# Shaping a minibinder against TusB

The target was the sulfurtransferase complex subunit TusB from Shewanella.

Target sequence: MILHHIQTSTMSDDALNTCLRYIHPTDSILLSSDAVNCLLQTQWQQRLANIKLFVLQDDLVARGLFERLMMLANKTASSFDIIDYSQFVEQSLLHDKVITW

Starting minibinder: QSLSLKIAITIEPPPRDKKIRPPTPEDFKSLDYSGINLRGLKITRLSKNIVKVEFSAKEKDLKKALMLIFKKLHKNRWLMTVDFEKYLAPDN

Co-folded model of the target and the binder:
């Protein structure tokens, strides 16, 4: 069970695409920094829909996206959770490995 | 015996934003680790722009140390690569 950490924009590199080629069904993804912006795009919402997904709250707040993504998570019965730094540490410890792409 | 973790964190600035200063070993040596039981804390420069922080700790001390480090990274907008492994170690 691997926690995959994505911290760069899908517009700037292939980190998330590459991660998805190697991810296993039991793994999770954490979006942080500019990577959180991918959830504004329907294509990425669809590609990530069946993956356990965490999104860092502080990075959403910094980009003015927190309320928008809270509403999206509630409406779609989505599998993503908005988490803080303490929960990020907890998830890192619960997984066998953390890989940053 | 109890569960311990060995962790390595590699820190670097975002490559596309030249306004963000690179990390230095002093950025992590200056953090207040008092009251946190860390073993083998090692802070090294891997390259001009890349610092590595390594240590081992039991879970609660690991959480305390990671909170310090993550707050420092977030404040400076640095990116991180985290690698860790679990192992069993004797209690003190």
């Amino acid at each position: 069970m691997i926690l995959h950490h994505i911290q760069t924009s899908t517009m700037s590199d292939d980190a998330l695409n590459t991660c998805l080629r190697y991810i296993h069904p039991t793994d999770s993804i954490l979006l942080s920094s500019d990577a959180v912006n991918c959830l504004l795009q329907t294509q990425w919402q669809q590609r990530l829909a069946n993956i356990k997904l965490f999104v860092l709250q502080d990075d959403l707040v910094a980009r003015g996206l927190f309320e928008r993504l809270m509403m999206l998570a509630n409406k779609t019965a989505s599998s993503f959770d908005i988490i803080d730094y303490s929960q990020f540490v907890e998830q890192s410890l619960l997984h066998d490995k953390v890989i940053t792409w | 015996q109890s569960l311990s973790l060995k962790i390595a964190i590699t820190i670097e600035p975002p490559p596309r934003d030249k306004k963000i200063r690179p990390p230095t070993p002093e950025d992590f040596k200056s953090l207040d680790y008092s009251g946190i039981n860390l073993r083998g804390l090692k802070i090294t420069r891997l390259s001009k722009n890349i610092v590595k922080v390594e240590f081992s700790a039991k879970e609660k001390d690991l959480k305390k140390a990671l909170m310090l480090i993550f707050k420092k990274l977030h404040k400076n907008r640095w990116l991180m690569t985290v690698d860790f492994e679990k192992y069993l170690a004797p209690d003190n």

All structures and binding changes here were computed rather than measured, and reflect how each variant's predicted interface ranked.

## Around the binder's fourth strand

Variant L62M/T81Q showed no change in predicted affinity from the starting design, which remained the baseline. In the binder's second helix, L62 had packed against target L93, which methionine only grazed. In its fourth strand, T81 had rested on target T100, while glutamine found no steady partner. Loosening both contacts seemed to cost little.

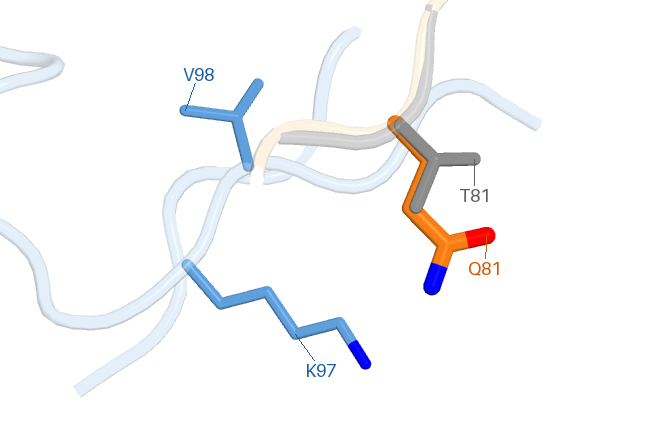
T81Q near target K97 and V98, with the old binder laid onto the new pose, the old side chain gray, the new one orange and target residues blue. Each close-up shows one of several predicted models, with close polar atoms joined by dashes; the description keeps to bonds found in a majority of the models.

R16K probably left the binder holding the target just as tightly. This loop arginine had packed against target S12, and lysine hydrogen-bonded to that residue's backbone instead, keeping the positive charge in an apparently even trade.

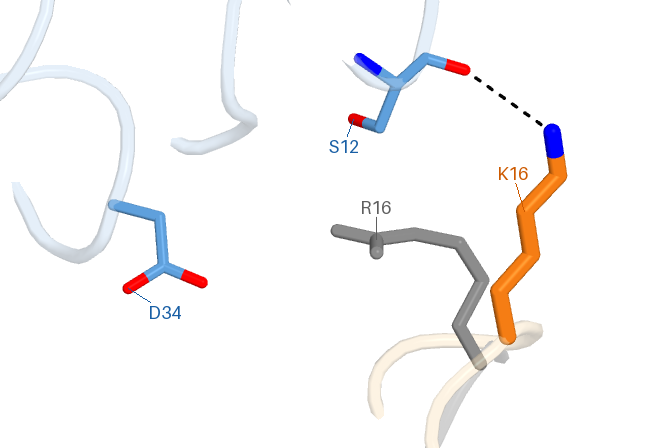
R16K near target S12 and D34.

Against the baseline, F84L was predicted to tie on binding. The phenylalanine, on the fourth strand, had touched target S92 and V98, whereas leucine leaned on target L93. A smaller hydrophobic side chain seemed adequate here.

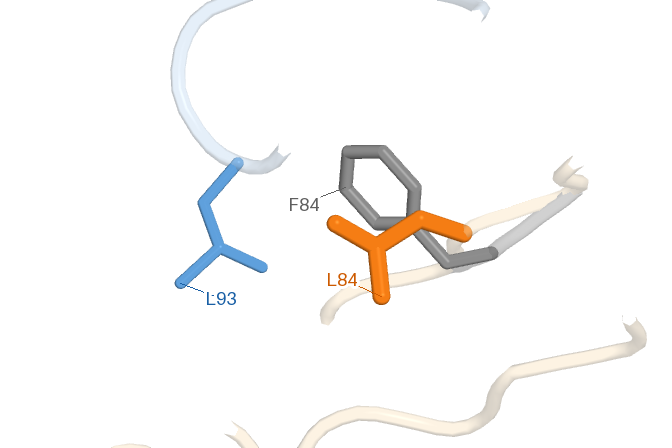
F84L beside target L93, with the old binder laid onto the new pose.

Introduced into the baseline, T81I produced no net change in computed binding. Its packing moved from target T100 to K97. Binder L66, M67 and F70 gained contacts with target L93, V89 and S92, respectively, while binder L79 and M80 let go of target Q7, and binder F84 of target V98. The helix's gains may have offset the strand's losses.

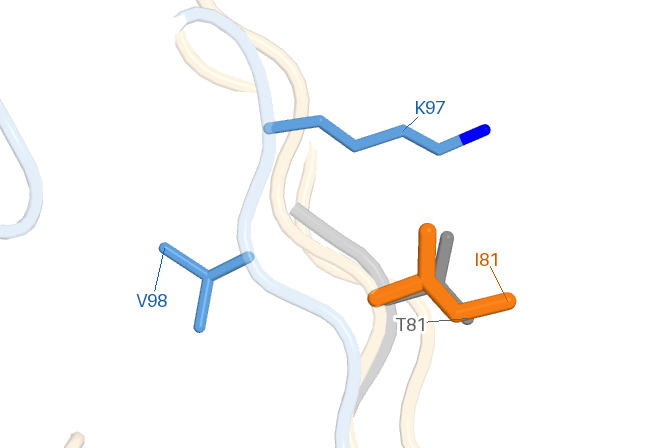
T81I near target K97 and V98, with the old binder laid onto the new pose.

Predicted binding with K86F worsened. The lysine had reached from the fourth strand to hydrogen-bond with the backbone of target L93, which a phenyl ring cannot do. That loss may have mattered, but the variant could not be placed reliably enough to tell.

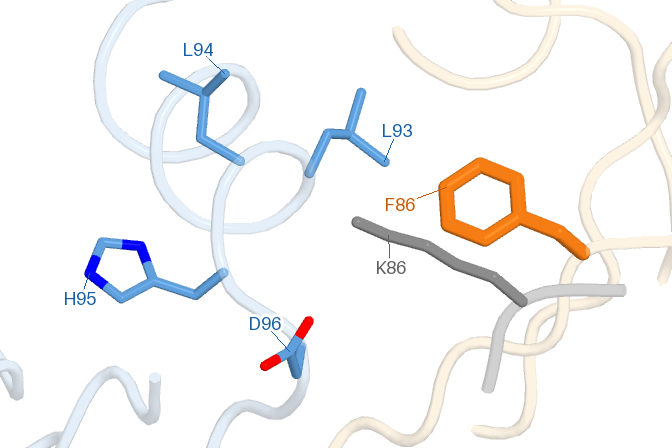
K86F near target L93, L94, H95 and D96.

## The second helix and its neighbouring strand

Variant M67Y showed no change in modelled affinity. Methionine had lain across target Y85 and S86, and tyrosine kept only Y85. This helix position apparently had room for a ring but gained nothing from it.

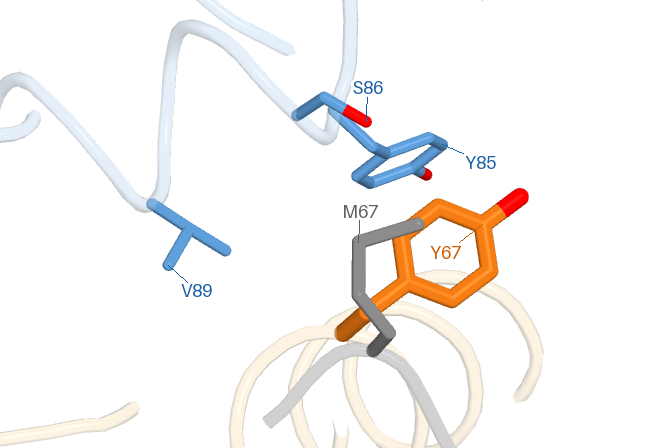
M67Y near target Y85, S86 and V89.

L62R was predicted to leave the binder holding the target far less tightly. Leucine had made a hydrophobic contact with target L93, while the arginine variant's placement was uncertain. Since methionine had been tolerated, a plausible cause was the cost of putting a charge in a nonpolar spot.

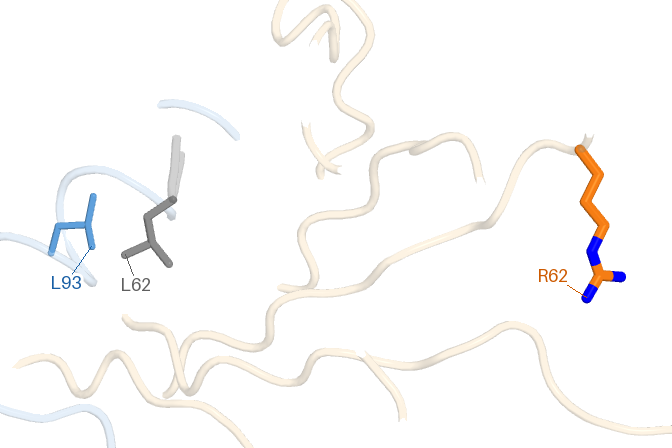
L62R beside target L93, with the variant laid onto the earlier design's pose.

Against the baseline, still the starting design, L79K won by a wide margin on predicted binding and was carried forward. Leucine, on the fourth strand, had packed against target Q7, whereas lysine lay against target T100 and W101. The whole pose shifted, bringing binder L66, F70 and K71 onto target L93, S92 and Y85, respectively. Binder M80 lost its backbone hydrogen bond to target Q7, and binder T81 left target T100. Lysine's long, positively tipped chain can suit an aromatic neighbour, though the gain may have owed as much to the reseated helix.

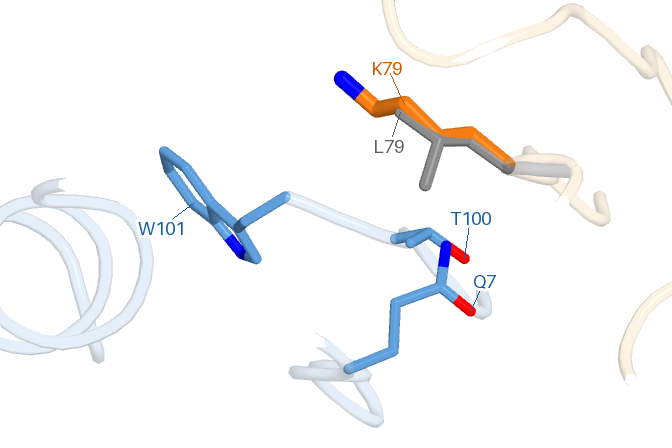
L79K among target Q7, T100 and W101, with the old binder laid onto the new pose.

Introduced into this new baseline, E59N/F70W produced a large loss in computed binding. Binder position 59 had no steady target contact before or after. Binder F70 had nestled against target F88, V89 and S92, and tryptophan kept these, adding target Y85 and a hydrogen bond to S92. Elsewhere, binder M80 gained target V98, and binder D83 stopped packing on target K97. The added contacts did not explain the loss. The larger ring may have fitted poorly, or the missing negative charge may have mattered, but neither replacement was tested alone.

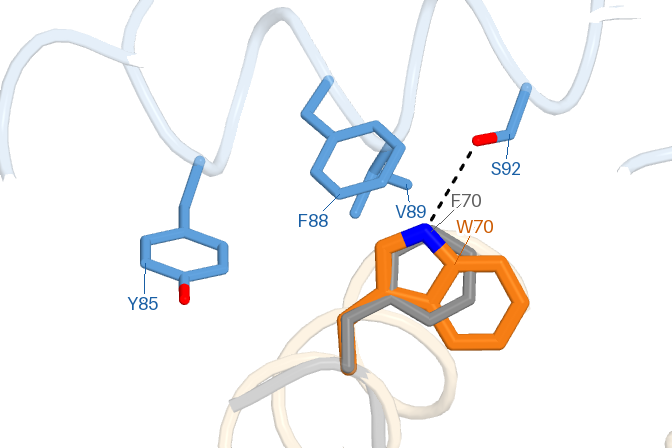
F70W among target Y85, F88, V89 and S92.

Predicted binding with K71M held. Both side chains packed on target Y85, suggesting that this helix position met the ring with its hydrocarbon stretch and did not need a charge.

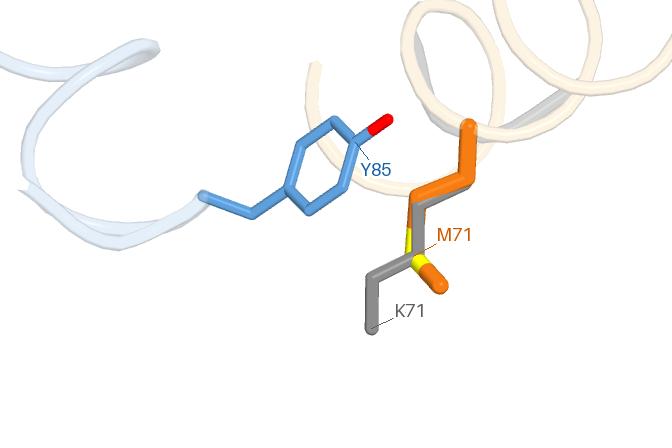
K71M beside target Y85.

## The loop before the fourth strand

Variant L62A/W78V showed no change in expected affinity. Alanine gave up leucine's contact with target L93. In the binder's loop, W78 had only brushed target Q7, whereas valine made a backbone hydrogen bond to it. Binder R77 lost its own backbone bond to Q7, and binder M80 slipped off target F88. The replacements may each have been harmless, or may have cancelled out.

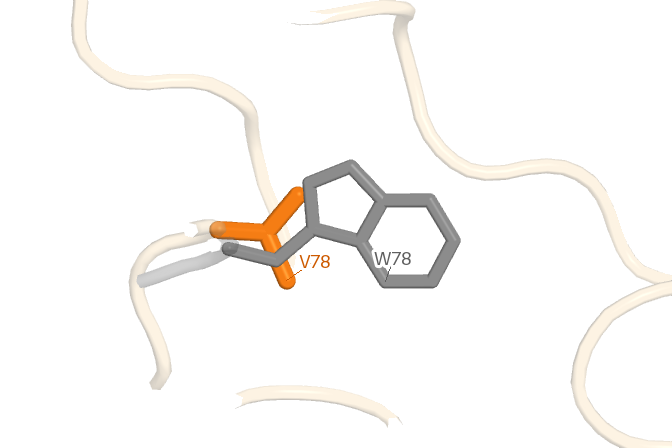
W78V, with no target residue close enough to draw.

W78Y was predicted to leave the binder attached less tightly. Tyrosine, like tryptophan, only skimmed target Q7, so the local contacts offered no explanation. Binder H74 did stop packing against target D59, suggesting an indirect effect.

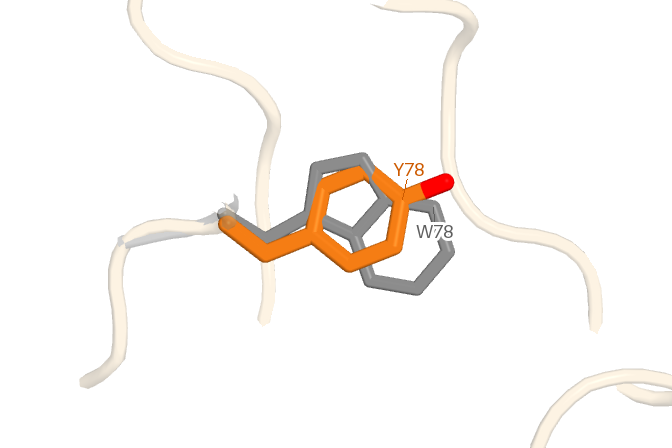
W78Y, with no target residue near enough to show.

## The first strand and the helix face

Against the baseline, I7V won on predicted binding and was kept alongside L79K. Neither residue at this position in the binder's first strand touched the target steadily, so contacts did not explain the gain. Trimming a methyl group may have adjusted the binder's own packing.

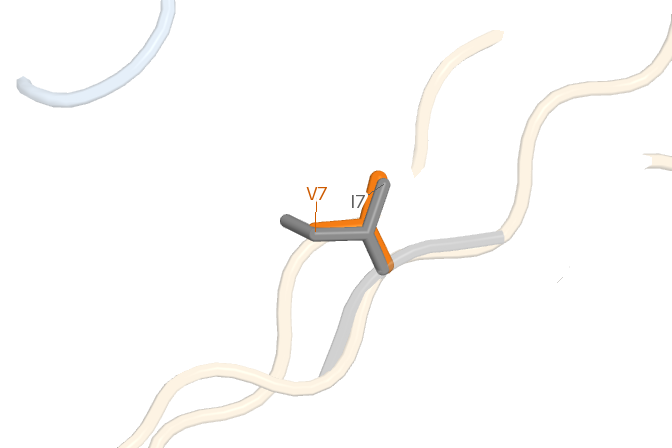
I7V, with no target residue within drawing range.

Introduced into that baseline, F70G produced a large loss in modelled binding. The ring's contacts with target F88, V89 and S92 vanished, and glycine scarcely reached target Y85. The pose shifted: binder L5 and E59 replaced L62 and K63 against target L93, binder L62 moved to target V89, and binder M67 left target Y85. Removing the ring probably emptied the middle of the hydrophobic interface, and glycine may also have destabilised the helix.

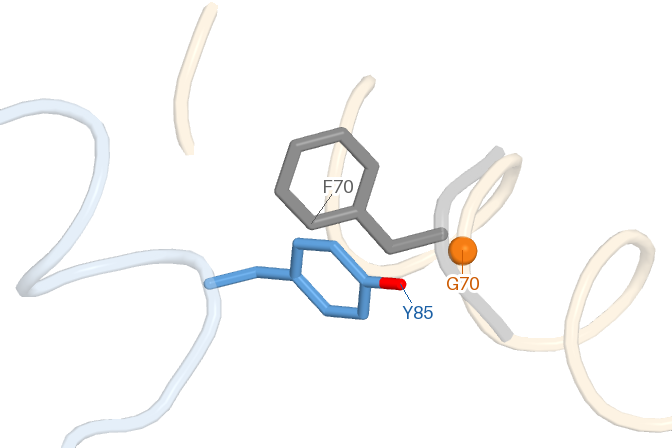
F70G near target Y85, with the old binder laid onto the new pose.

Predicted binding with L5F/M67L improved, and both replacements joined the baseline. On the first strand, L5 had lacked a steady target partner, while phenylalanine reached target L93. On the helix, leucine kept methionine's contact with target Y85 and exchanged polar S86 for nonpolar V89. Both changes plausibly improved hydrophobic packing, but their contributions could not be separated.

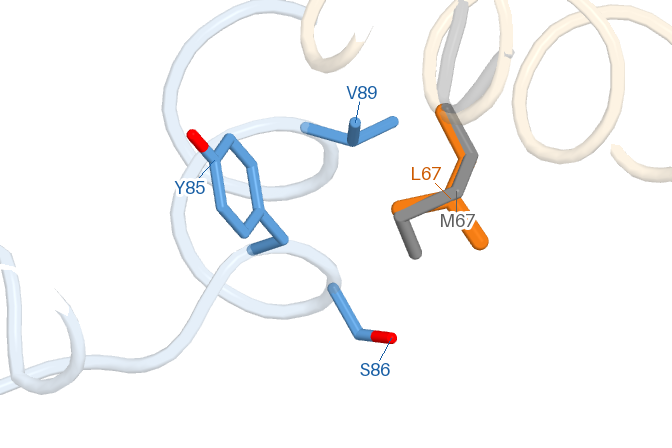
M67L near target Y85, S86 and V89.

Variant K63Y/K71L showed a loss in predicted affinity. Binder K63 had stretched across target V89, E90 and L93. Tyrosine kept V89 and E90 but traded L93 for packing and a hydrogen bond with target S86. Leucine at 71 retained lysine's contact with target Y85. Meanwhile, target L93 gained binder L66 but lost F5, and binder H74 stopped packing on target D59. Removing a positive charge beside target E90 may have hurt, though neither replacement could be blamed alone.

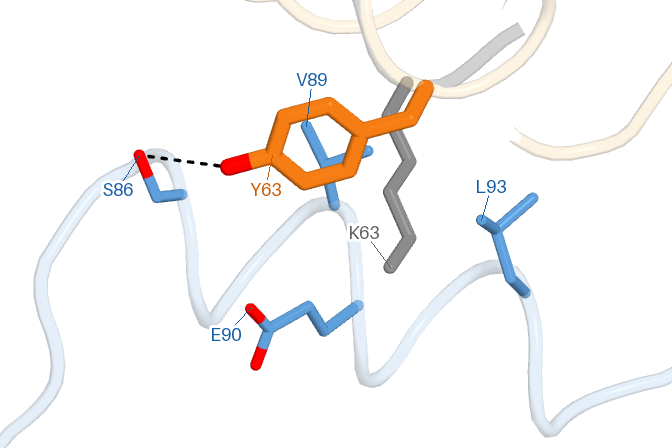
K63Y among target S86, V89, E90 and L93.

L66I was expected to leave the binder holding on just as tightly. Both isomers packed on target V89, while binder M80 moved from target F88 to H5. Either branching pattern seemed to suit this hydrophobic contact.

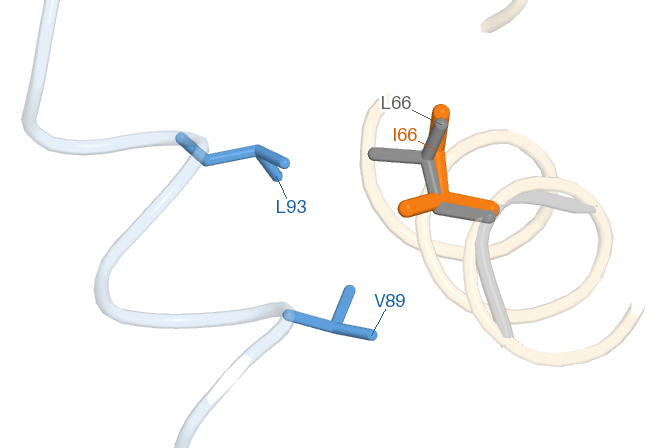
L66I near target V89 and L93.

Against the baseline, L62F/M80W lost heavily on predicted binding. Phenylalanine kept leucine's contact with target L93. Tryptophan preserved methionine's packing on target F88 and backbone hydrogen bonds with target T100, and added target H5. Binder L66, W78 and T81 gained contacts with target L93, Q7 and K97, respectively, while binder H74 lost its packing on target D59. The contacts did not account for so large a loss, though extra bulk at either position may have strained the fit.

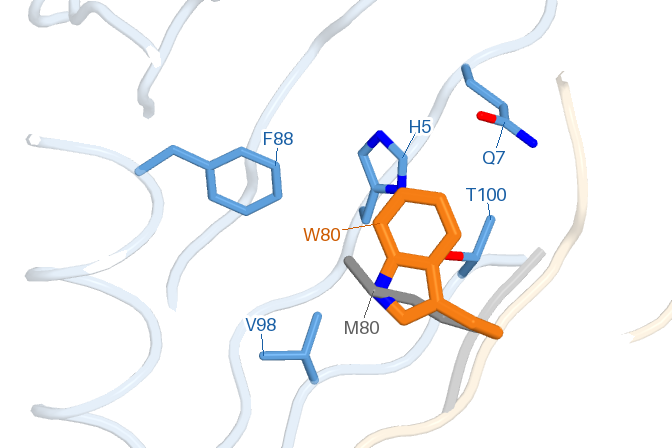
M80W among target H5, Q7, F88, V98 and T100.

## The whole interface

The best design carried L5F/I7V/M67L/L79K. It ranked far above the start on predicted binding, and its interface was modelled with confidence.

Best design: QSLSFKVAITIEPPPRDKKIRPPTPEDFKSLDYSGINLRGLKITRLSKNIVKVEFSAKEKDLKKALLLIFKKLHKNRWKMTVDFEKYLAPDN

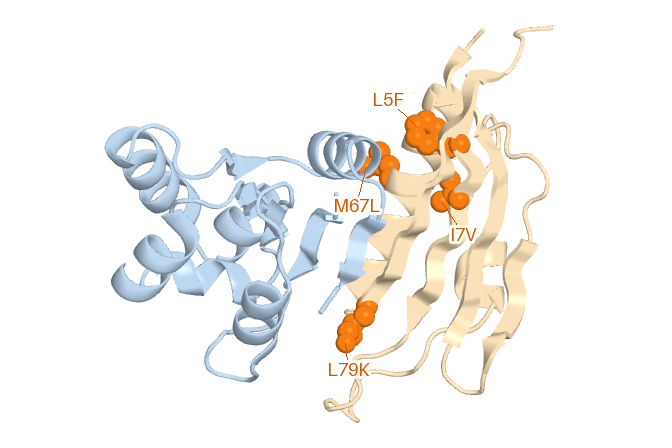
The final complex, with the target pale blue, the binder pale orange and side chains that differ from the start as orange spheres.

The predictions favored a hydrophobic helix face against target Y85, F88, V89, S92 and L93. Binder F70 sat at its centre, surrounded by medium-sized nonpolar residues at 62, 66 and 67, with F5 reaching in from the first strand. At the edges, binder K63 lay along target E90, a long side chain at 71 met target Y85, and binder H74 hydrogen-bonded to target S33, D59 and Y85. Away from the interface, valine was preferred to isoleucine at binder position 7.

They also favored a fourth strand paired with the target's backbone, joining binder M80, V82 and F84 to target T100, V98 and D96, with a salt bridge from binder D83 to target K97. The strongest gain came from lysine at binder position 79, against target T100 and W101, while positions 81 and 84 tolerated the side chains tried.

The predictions argued against arginine at binder position 62, removing the ring at 70, tyrosine at 78 and phenylalanine at 86. Larger aromatics at 62, 63, 70 and 80 also deserved caution, although each appeared only in a paired replacement: those designs made new contacts and still lost predicted affinity.